# Editing a nanobody against an AlpA family regulator

The starting design is a 119-residue nanobody, modelled against a bacterial AlpA family transcriptional regulator. Nothing here is measured: structures and binding effects alike are computational predictions.

Target: MYLEENKTKEDYKRDLSNTKVLRMKELPDVVGAKSSTIYTWIREGKFPAPKKMQRISIWDKDVVENWVAEKLAS

Starting nanobody: QVKLQESGGGLVQPGESLTLSCAVSVRDFNFLSVGWYRQAPGKQREMVASIVTLFRTNYLDSVKGRFTVSRDNTKNTVKLQMNSLKPEDTAIYYCNAIRLDGDDLEHYWGQGTQVTVSS

Co-folded model of the target and the binder:
Amino acid sequence: MYLEENKTKEDYKRDLSNTKVLRMKELPDVVGAKSSTIYTWIREGKFPAPKKMQRISIWDKDVVENWVAEKLAS
Amino acid sequence: QVKLQESGGGLVQPGESLTLSCAVSVRDFNFLSVGWYRQAPGKQREMVASIVTLFRTNYLDSVKGRFTVSRDNTKNTVKLQMNSLKPEDTAIYYCNAIRLDGDDLEHYWGQGTQVTVSS
Repeated sequence: MYLEENKTKEDYKRDLSNTKVLRMKELPDVVGAKSSTIYTWIREGKFPAPKKMQRISIWDKDVVENWVAEKLAS
Repeated sequence: QVKLQESGGGLVQPGESLTLSCAVSVRDFNFLSVGWYRQAPGKQREMVASIVTLFRTNYLDSVKGRFTVSRDNTKNTVKLQMNSLKPEDTAIYYCNAIRLDGDDLEHYWGQGTQVTVSS
């Protein structure tokens, strides 16, 4: 919330559009769900598993977006 | 519980514009996919425009370039700007919300607002 006051919505959206990987802090905006829900989905095997990069969990943005599209089509 | 109320429908002439508005009563508006569907008499309900996530906004091919969907997360509203209206756009327009934050998709519908474009 306070991060939004230090950066415009357009700057934030542009930053995400230019990235190929996401971290958990970005997933709620891309997925449309709270981080607690996404963690539950990961634990239950319902959401794409993260990849580890130097002990940091990351997700391929295209994989996440496709997952959302498939969920809506079901 | 999600409640949706459309407004802004009416009778217009071809080429004119209308703005539809949808007030959405919910606590977690930011976690809803929102959009507009329409149904003409004798036809199936079809998606017109949707805001799925931050990066995914979809439009029916026949309205691309003429219609613009937007949302205001501070007022919990969804709007459809309809420009260059044609008689074939005549239909009941429904606001739609889909709860993405959960295991099952929950769809919510408004009562609809009539848009009539005279020939």

Numbering runs sequentially along each chain, not by an antibody scheme. All three binder loops reach the target. In CDR1, F31 lies across target G32, A33 and K34. In CDR2, T53, L54 and F55 cover a patch including target K13, L16 and V30, while V52 meets L72. In CDR3, I98, L100 and L105 also gather around target L72, and D103 pairs with target K46.

Each design edits the reference, meaning the best nanobody so far, beginning with this one.

Design 1. Does V52I bring stronger predicted binding than the reference? Prediction: no, it roughly matches it. The CDR2 valine touches target L72, and the slightly longer isoleucine also reaches V68 and A69. Binder T53 loses target V30 but gains E65 and V68. This hydrophobic spot seems to accept either side chain, and valine stays.

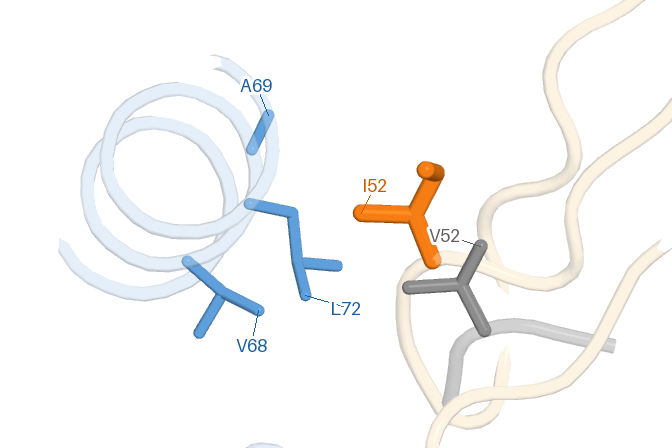
V52I beside target V68, A69 and L72, with the old side chain gray, the new one orange and target residues blue. In every panel, a dashed line is a polar contact in that particular model; a bond that most other predictions lack is treated as absent in the text.

Design 2. Is the F55P variant expected to bind less well than the reference? Prediction: yes, far less well. The CDR2 phenylalanine rests against target K13, L16, S17 and V30, whereas the variant has no reliable placement. Proline removes a broad ring and constrains the backbone, and either could be costly.

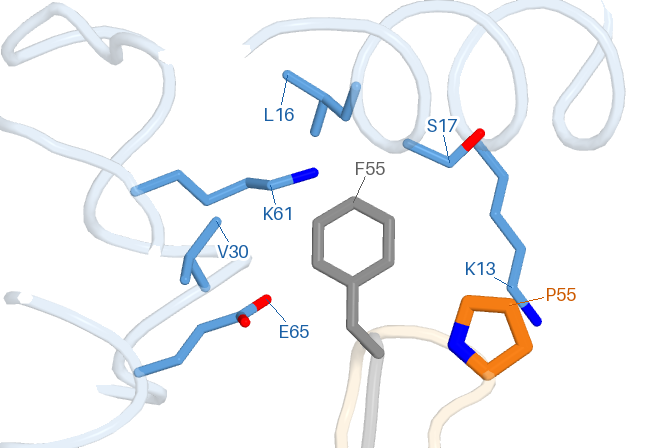
F55P laid onto the earlier pose, near target K13, L16, S17 and V30.

Design 3. What consequence does D101F have for modelled binding? Prediction: it becomes weaker. In CDR3, the aspartate touches target A33 and K34 and hydrogen-bonds to T37 and the K34 backbone. Phenylalanine's ring cannot make those bonds, a plausible cause, though the variant's position is too uncertain to inspect.

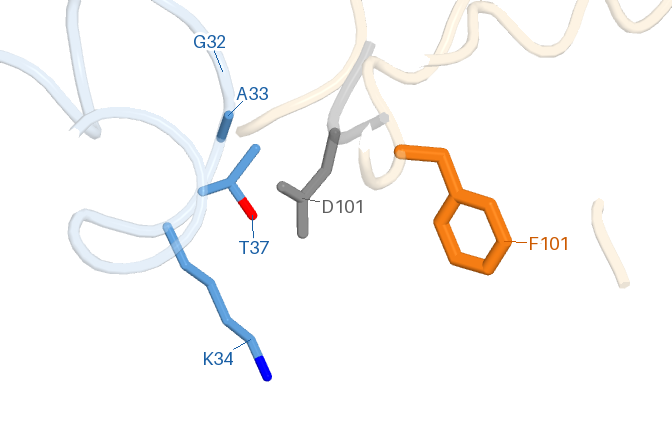
D101F near target A33, K34 and T37.

Design 4. What happens to computed affinity when F55M and D101R are introduced? Prediction: it falls. A flexible chain replaces the ring beside target L16 and V30, and the charge beside target K34 turns positive, which could repel the lysine. No dependable pose emerges, and the two effects cannot be separated.

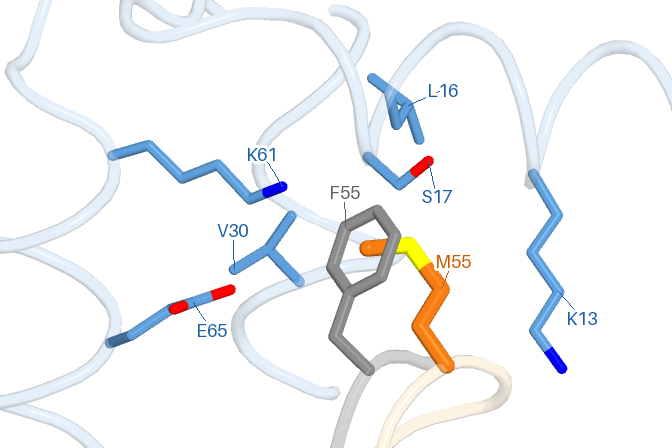
F55M near target K13, L16, S17 and V30.

Design 5. Consider L100A with L105W. Does the pair raise, lower or preserve predicted binding? Prediction: it lowers it. Both CDR3 leucines touch target L72, with L100 also meeting G32 and L105 meeting K71. Shrinking one and enlarging the other may spoil that fit, but the new arrangement is unresolved.

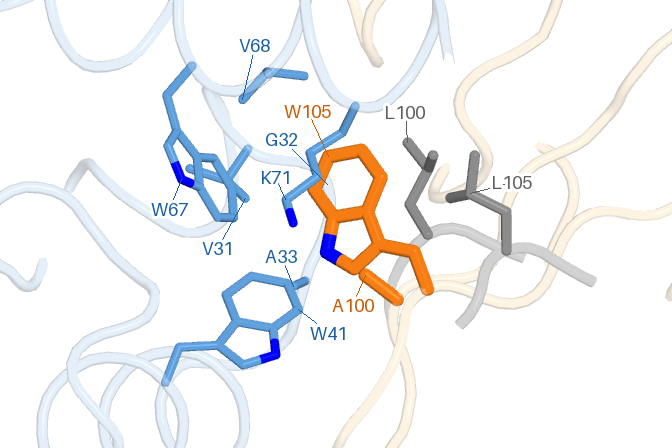
L100A and L105W near target G32, W41 and K71.

Design 6. Do L100N and L105I bring stronger modelled binding? Prediction: no, binding weakens. Beside target L72, one leucine becomes polar and the other branches closer to its backbone. Asparagine may suit this greasy surface poorly, but the pose is uncertain and neither edit is tested alone.

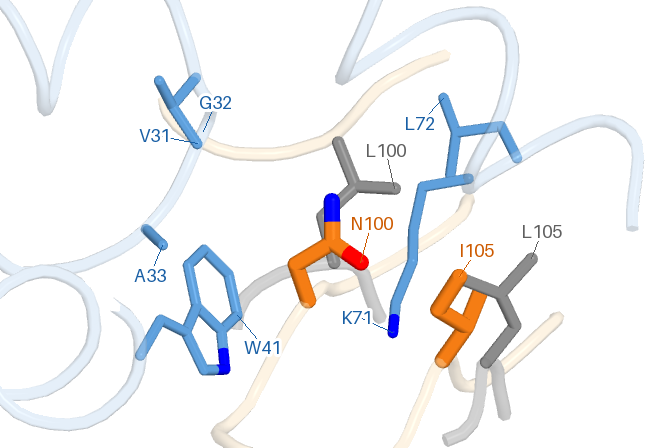
L100N and L105I near target G32, K71 and L72.

Design 7. Is the variant with L32P and L105P expected to bind less well? Prediction: no, about as well. In CDR1, L32 has no consistent contact, while P32 meets target V31 and G32. In CDR3, P105 gives up the leucine's hold on target K71 and L72, only brushing K71 and S74. Binder T53 also gains a hydrogen bond to target E65. Gains may offset losses, and the reference stands.

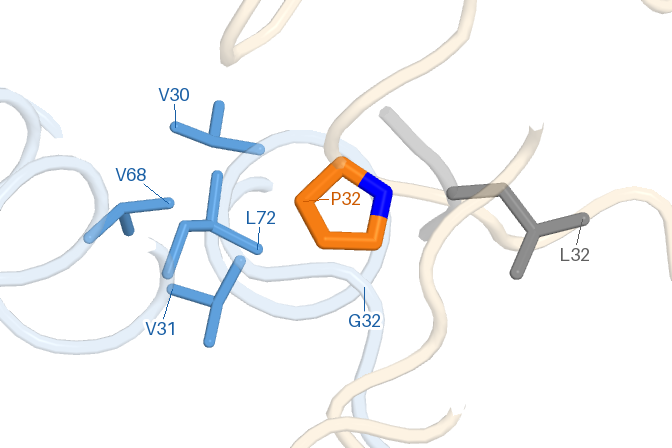
L32P near target V31 and G32, with the old binder laid onto the new pose.

Design 8. What does T53Y do to computed binding? Prediction: binding becomes weaker. The compact CDR2 threonine sits against target V30 and V31. Tyrosine may be too bulky there, although the model cannot place the variant well enough to show it.

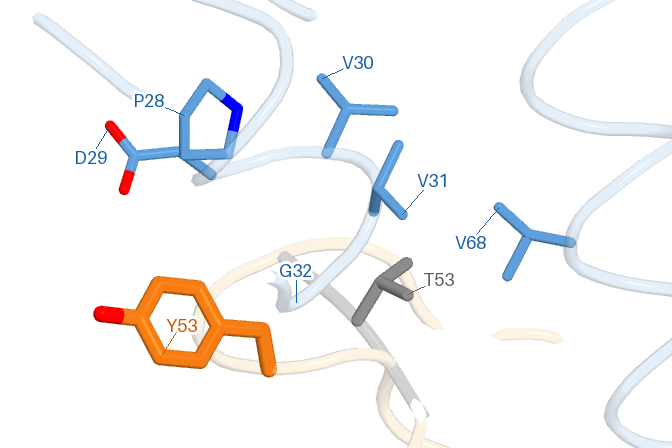
T53Y near target D29, V30 and V31.

Design 9. What happens to predicted affinity with S33F and L100F? Prediction: it rises. In CDR1, a serine with no lasting contact becomes a ring against target V31, V68 and L72. In CDR3, position 100 trades target G32 and L72 for W41, W67 and K71. Both rings plausibly bury more hydrophobic surface, with F100 finding aromatic partners, but neither can take sole credit. This pair becomes the reference.

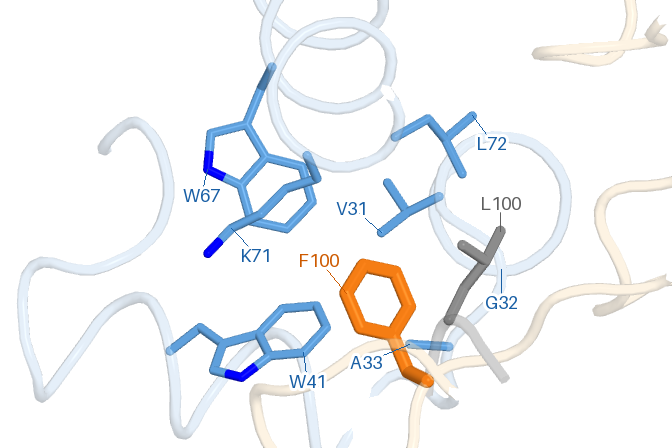
L100F among target G32, W41, W67, K71 and L72.

Design 10. Consider L54R. Does it raise, lower or preserve modelled binding? Prediction: it raises it. By now the CDR2 leucine only grazes target K13, L16, D29 and V30, and arginine grazes just L16. The contacts do not explain the gain, though a charged side chain may suit a largely exposed position. R54 joins the reference.

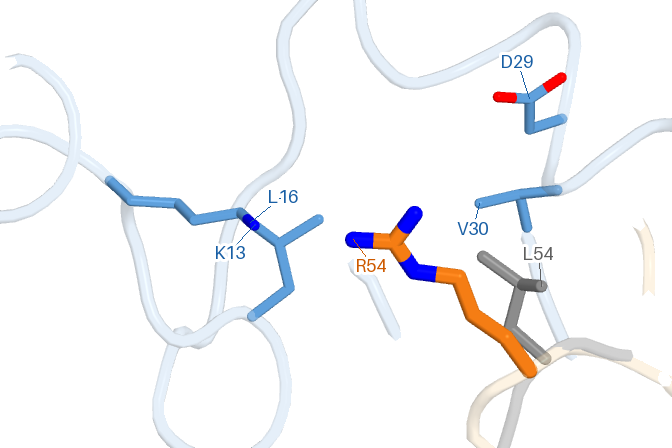
L54R near target K13, L16, D29 and V30.

Design 11. Does R56S bring stronger predicted binding? Prediction: no, binding weakens. In the current reference, this CDR2 arginine lies against target E65, forms a salt bridge with it and hydrogen-bonds to N66. Serine holds no regular contact, presumably because it is short and uncharged.

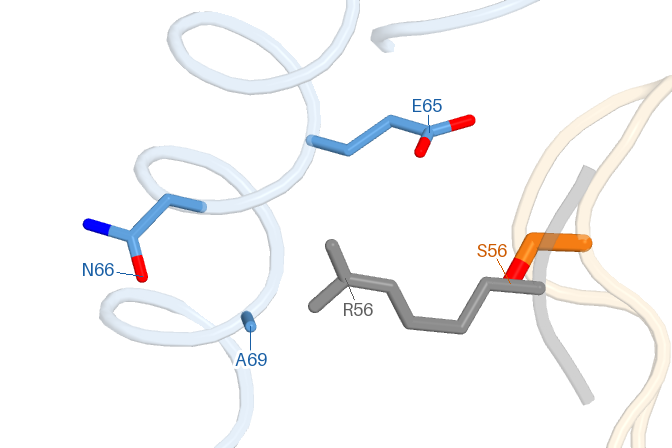
R56S near target E65, N66 and A69.

Design 12. Is the F100W variant expected to bind less well? Prediction: no, just about as well. Tryptophan keeps the contacts with target W41, W67 and K71, adds V31, G32 and A33, and hydrogen-bonds to the V31 backbone. Meanwhile, CDR2 loses contacts with target N66, V68 and A69, perhaps cancelling the benefit. F100 stays.

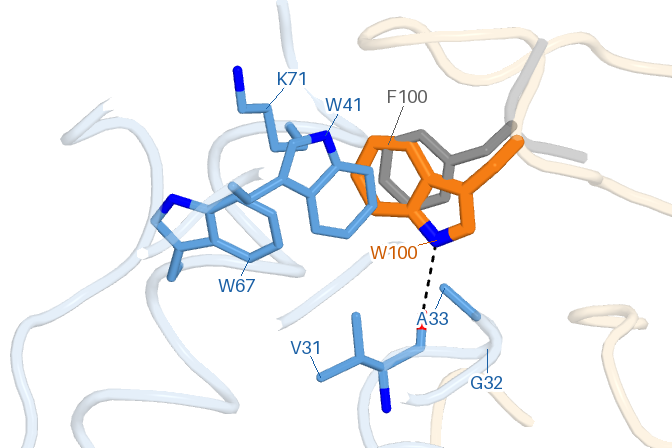
F100W among target V31, G32, A33, W41, W67 and K71.

Design 13. What consequence does T53R have for computed binding? Prediction: it becomes much weaker. Threonine now nestles among target V30, E65 and V68, hydrogen-bonding to E65. Arginine keeps V30 but turns to D29, making a salt bridge and a backbone hydrogen bond, while binder R56 loses its packing with E65 and its bond to N66. As with tyrosine, the site may be too tight for a large side chain.

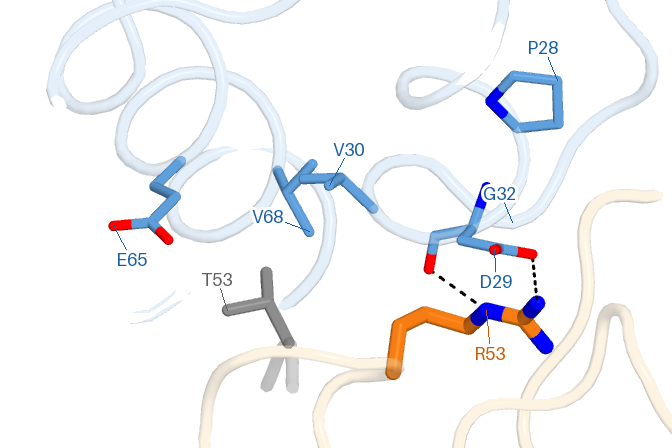
T53R near target D29, V30, E65 and V68.

Design 14. What happens to modelled affinity when F33D and T53S are introduced? Prediction: it falls sharply. A charge replaces the ring against target V68 and L72, and position 53 loses its methyl group near V30 and V68. Both edits remove hydrophobic surface and either could matter; the variant has no trustworthy pose.

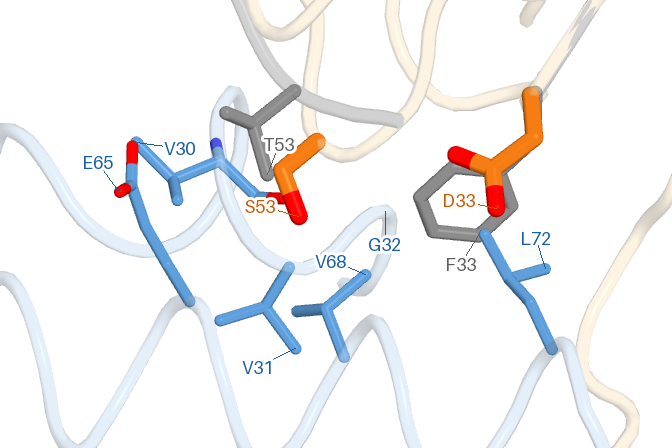
F33D and T53S laid onto the earlier pose, near target V30, E65, V68 and L72.

Design 15. Consider T53S with R54G. Does the pair raise, lower or preserve predicted binding? Prediction: it lowers it greatly. Serine only skims threonine's partners, target V30, E65 and V68, and lacks the hydrogen bond to E65. Glycine swaps arginine's light touch on L16 for a backbone-to-backbone hydrogen bond with target D29. Looser packing or a floppier CDR2 could be responsible.

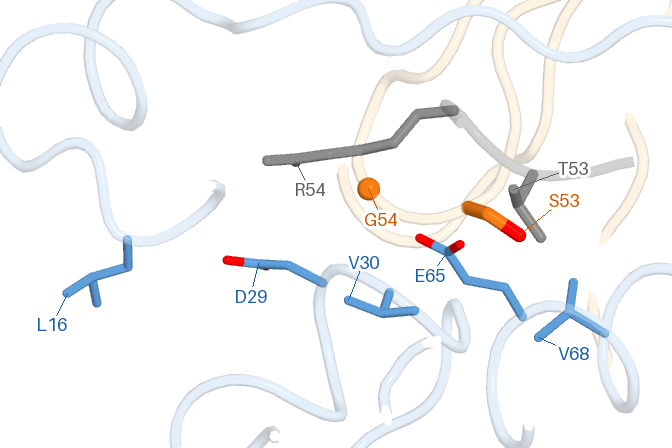
T53S and R54G near target L16, D29, V30, E65 and V68.

Design 16. Does G102A bring stronger computed binding? Prediction: no, binding weakens greatly. Both residues make only glancing contact with target W41, so local contacts do not explain the drop. CDR3 may need a backbone shape that glycine adopts more easily. Binder R56 also loses contacts with target E65 and N66.

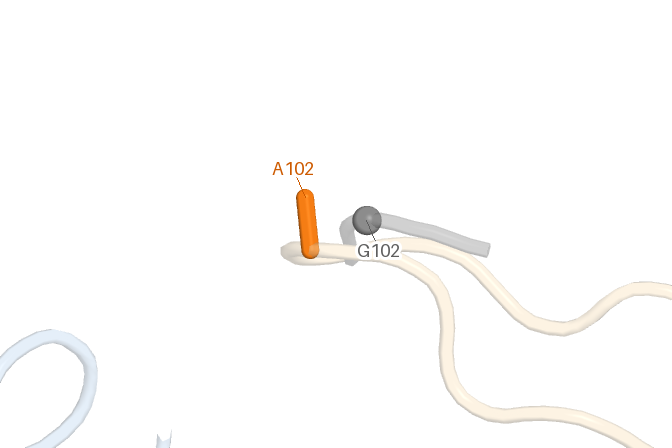
G102A, with no target residue close enough to draw.

Design 17. Is the variant with F33G and D104P expected to bind less well? Prediction: yes, far less well. Glycine removes the ring against target V68 and L72. D104 has no persistent target contact, but proline could reshape CDR3. With two edits and no credible pose, the cause stays open.

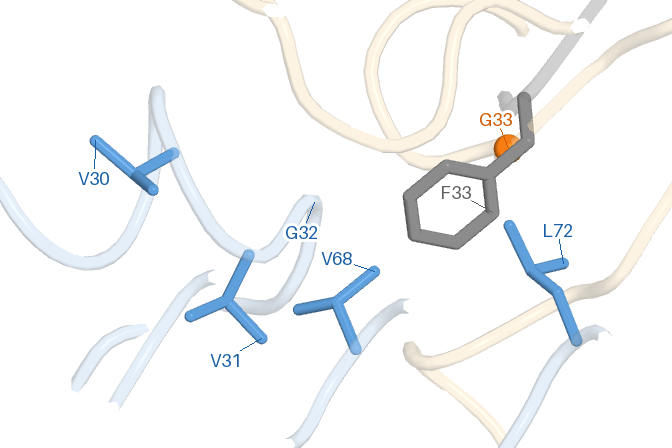
F33G near target V31, V68 and L72.

Design 18. What does F55W do to modelled binding? Prediction: binding becomes stronger. Phenylalanine now lies against target L16, S17, L22, K61 and E65. Tryptophan exchanges S17 for V30, keeps the rest and hydrogen-bonds to the L16 backbone. Its wider ring and NH donor seem to outweigh the loss of binder R56's salt bridge to E65 and T53's contact with V68. W55 enters the reference.

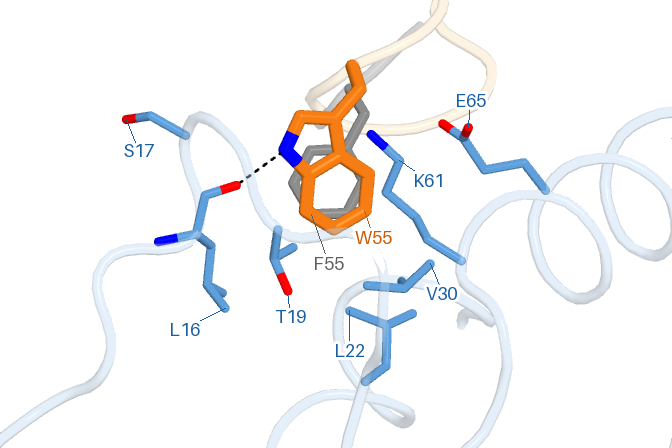
F55W among target L16, S17, L22, V30, K61 and E65.

Design 19. What happens to predicted affinity when R56H is introduced? Prediction: it falls steeply. Arginine hydrogen-bonds to target N66, whereas histidine lies against E65 and bonds there instead. Binder T53 loses its own bond to E65, and V52 loses target V68 and A69. As with serine, a shorter side chain may be unable to support the same CDR2 arrangement.

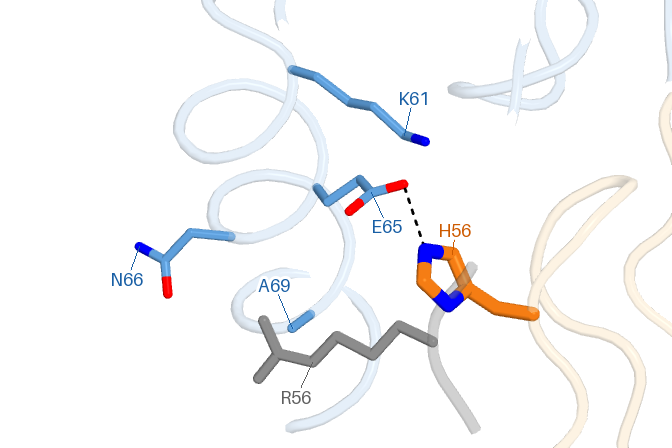
R56H near target K61, E65, N66 and A69.

The best design overall is design 18, carrying S33F, L54R, F55W and L100F. It is predicted to bind far better than the start, with a confidently modelled interface.

Final nanobody: QVKLQESGGGLVQPGESLTLSCAVSVRDFNFLFVGWYRQAPGKQREMVASIVTRWRTNYLDSVKGRFTVSRDNTKNTVKLQMNSLKPEDTAIYYCNAIRFDGDDLEHYWGQGTQVTVSS

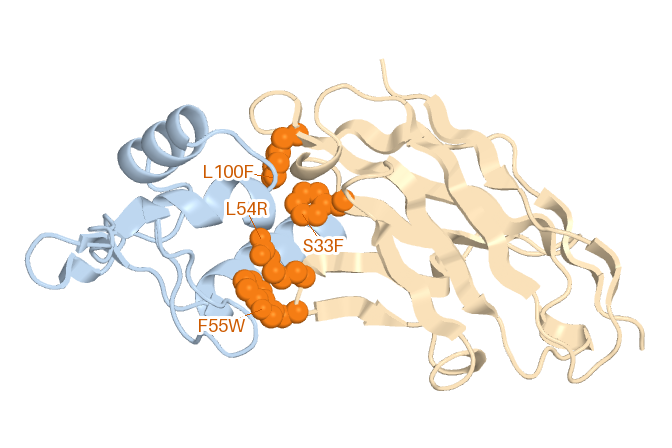
The final complex, with the target pale blue, the binder pale orange and side chains that differ from the start as orange spheres.

So what does this target want? The predictions favor aromatic rings at three binder positions: F33 against target V31, V68 and L72; F100, or equally tryptophan, against W41, W67 and K71; and W55 over L16, L22 and V30. The first two arrived together, so their separate worth is unknown. Around them, binder F31 covers target P28 and G32 to K34, while V52, I98 and L105 supply hydrophobic contact at L72.

For polar contacts, the predictions favor a compact threonine at 53 bonding to target E65 and a long arginine at 56 reaching N66. Arginine also does better than leucine at the lightly engaged position 54. Binder D103, never edited, bonds to target W41 and K46 despite the like-charged E44 nearby.

The predictions argue against bulk at 53, proline at 55, shorter residues at 56 and alanine in place of G102. Phenylalanine at 101 fares poorly in the starting design, as do the paired edits that strip the ring from 33. A new hydrogen bond or salt bridge is no guarantee of a predicted gain, so check what the neighboring residues give up for it.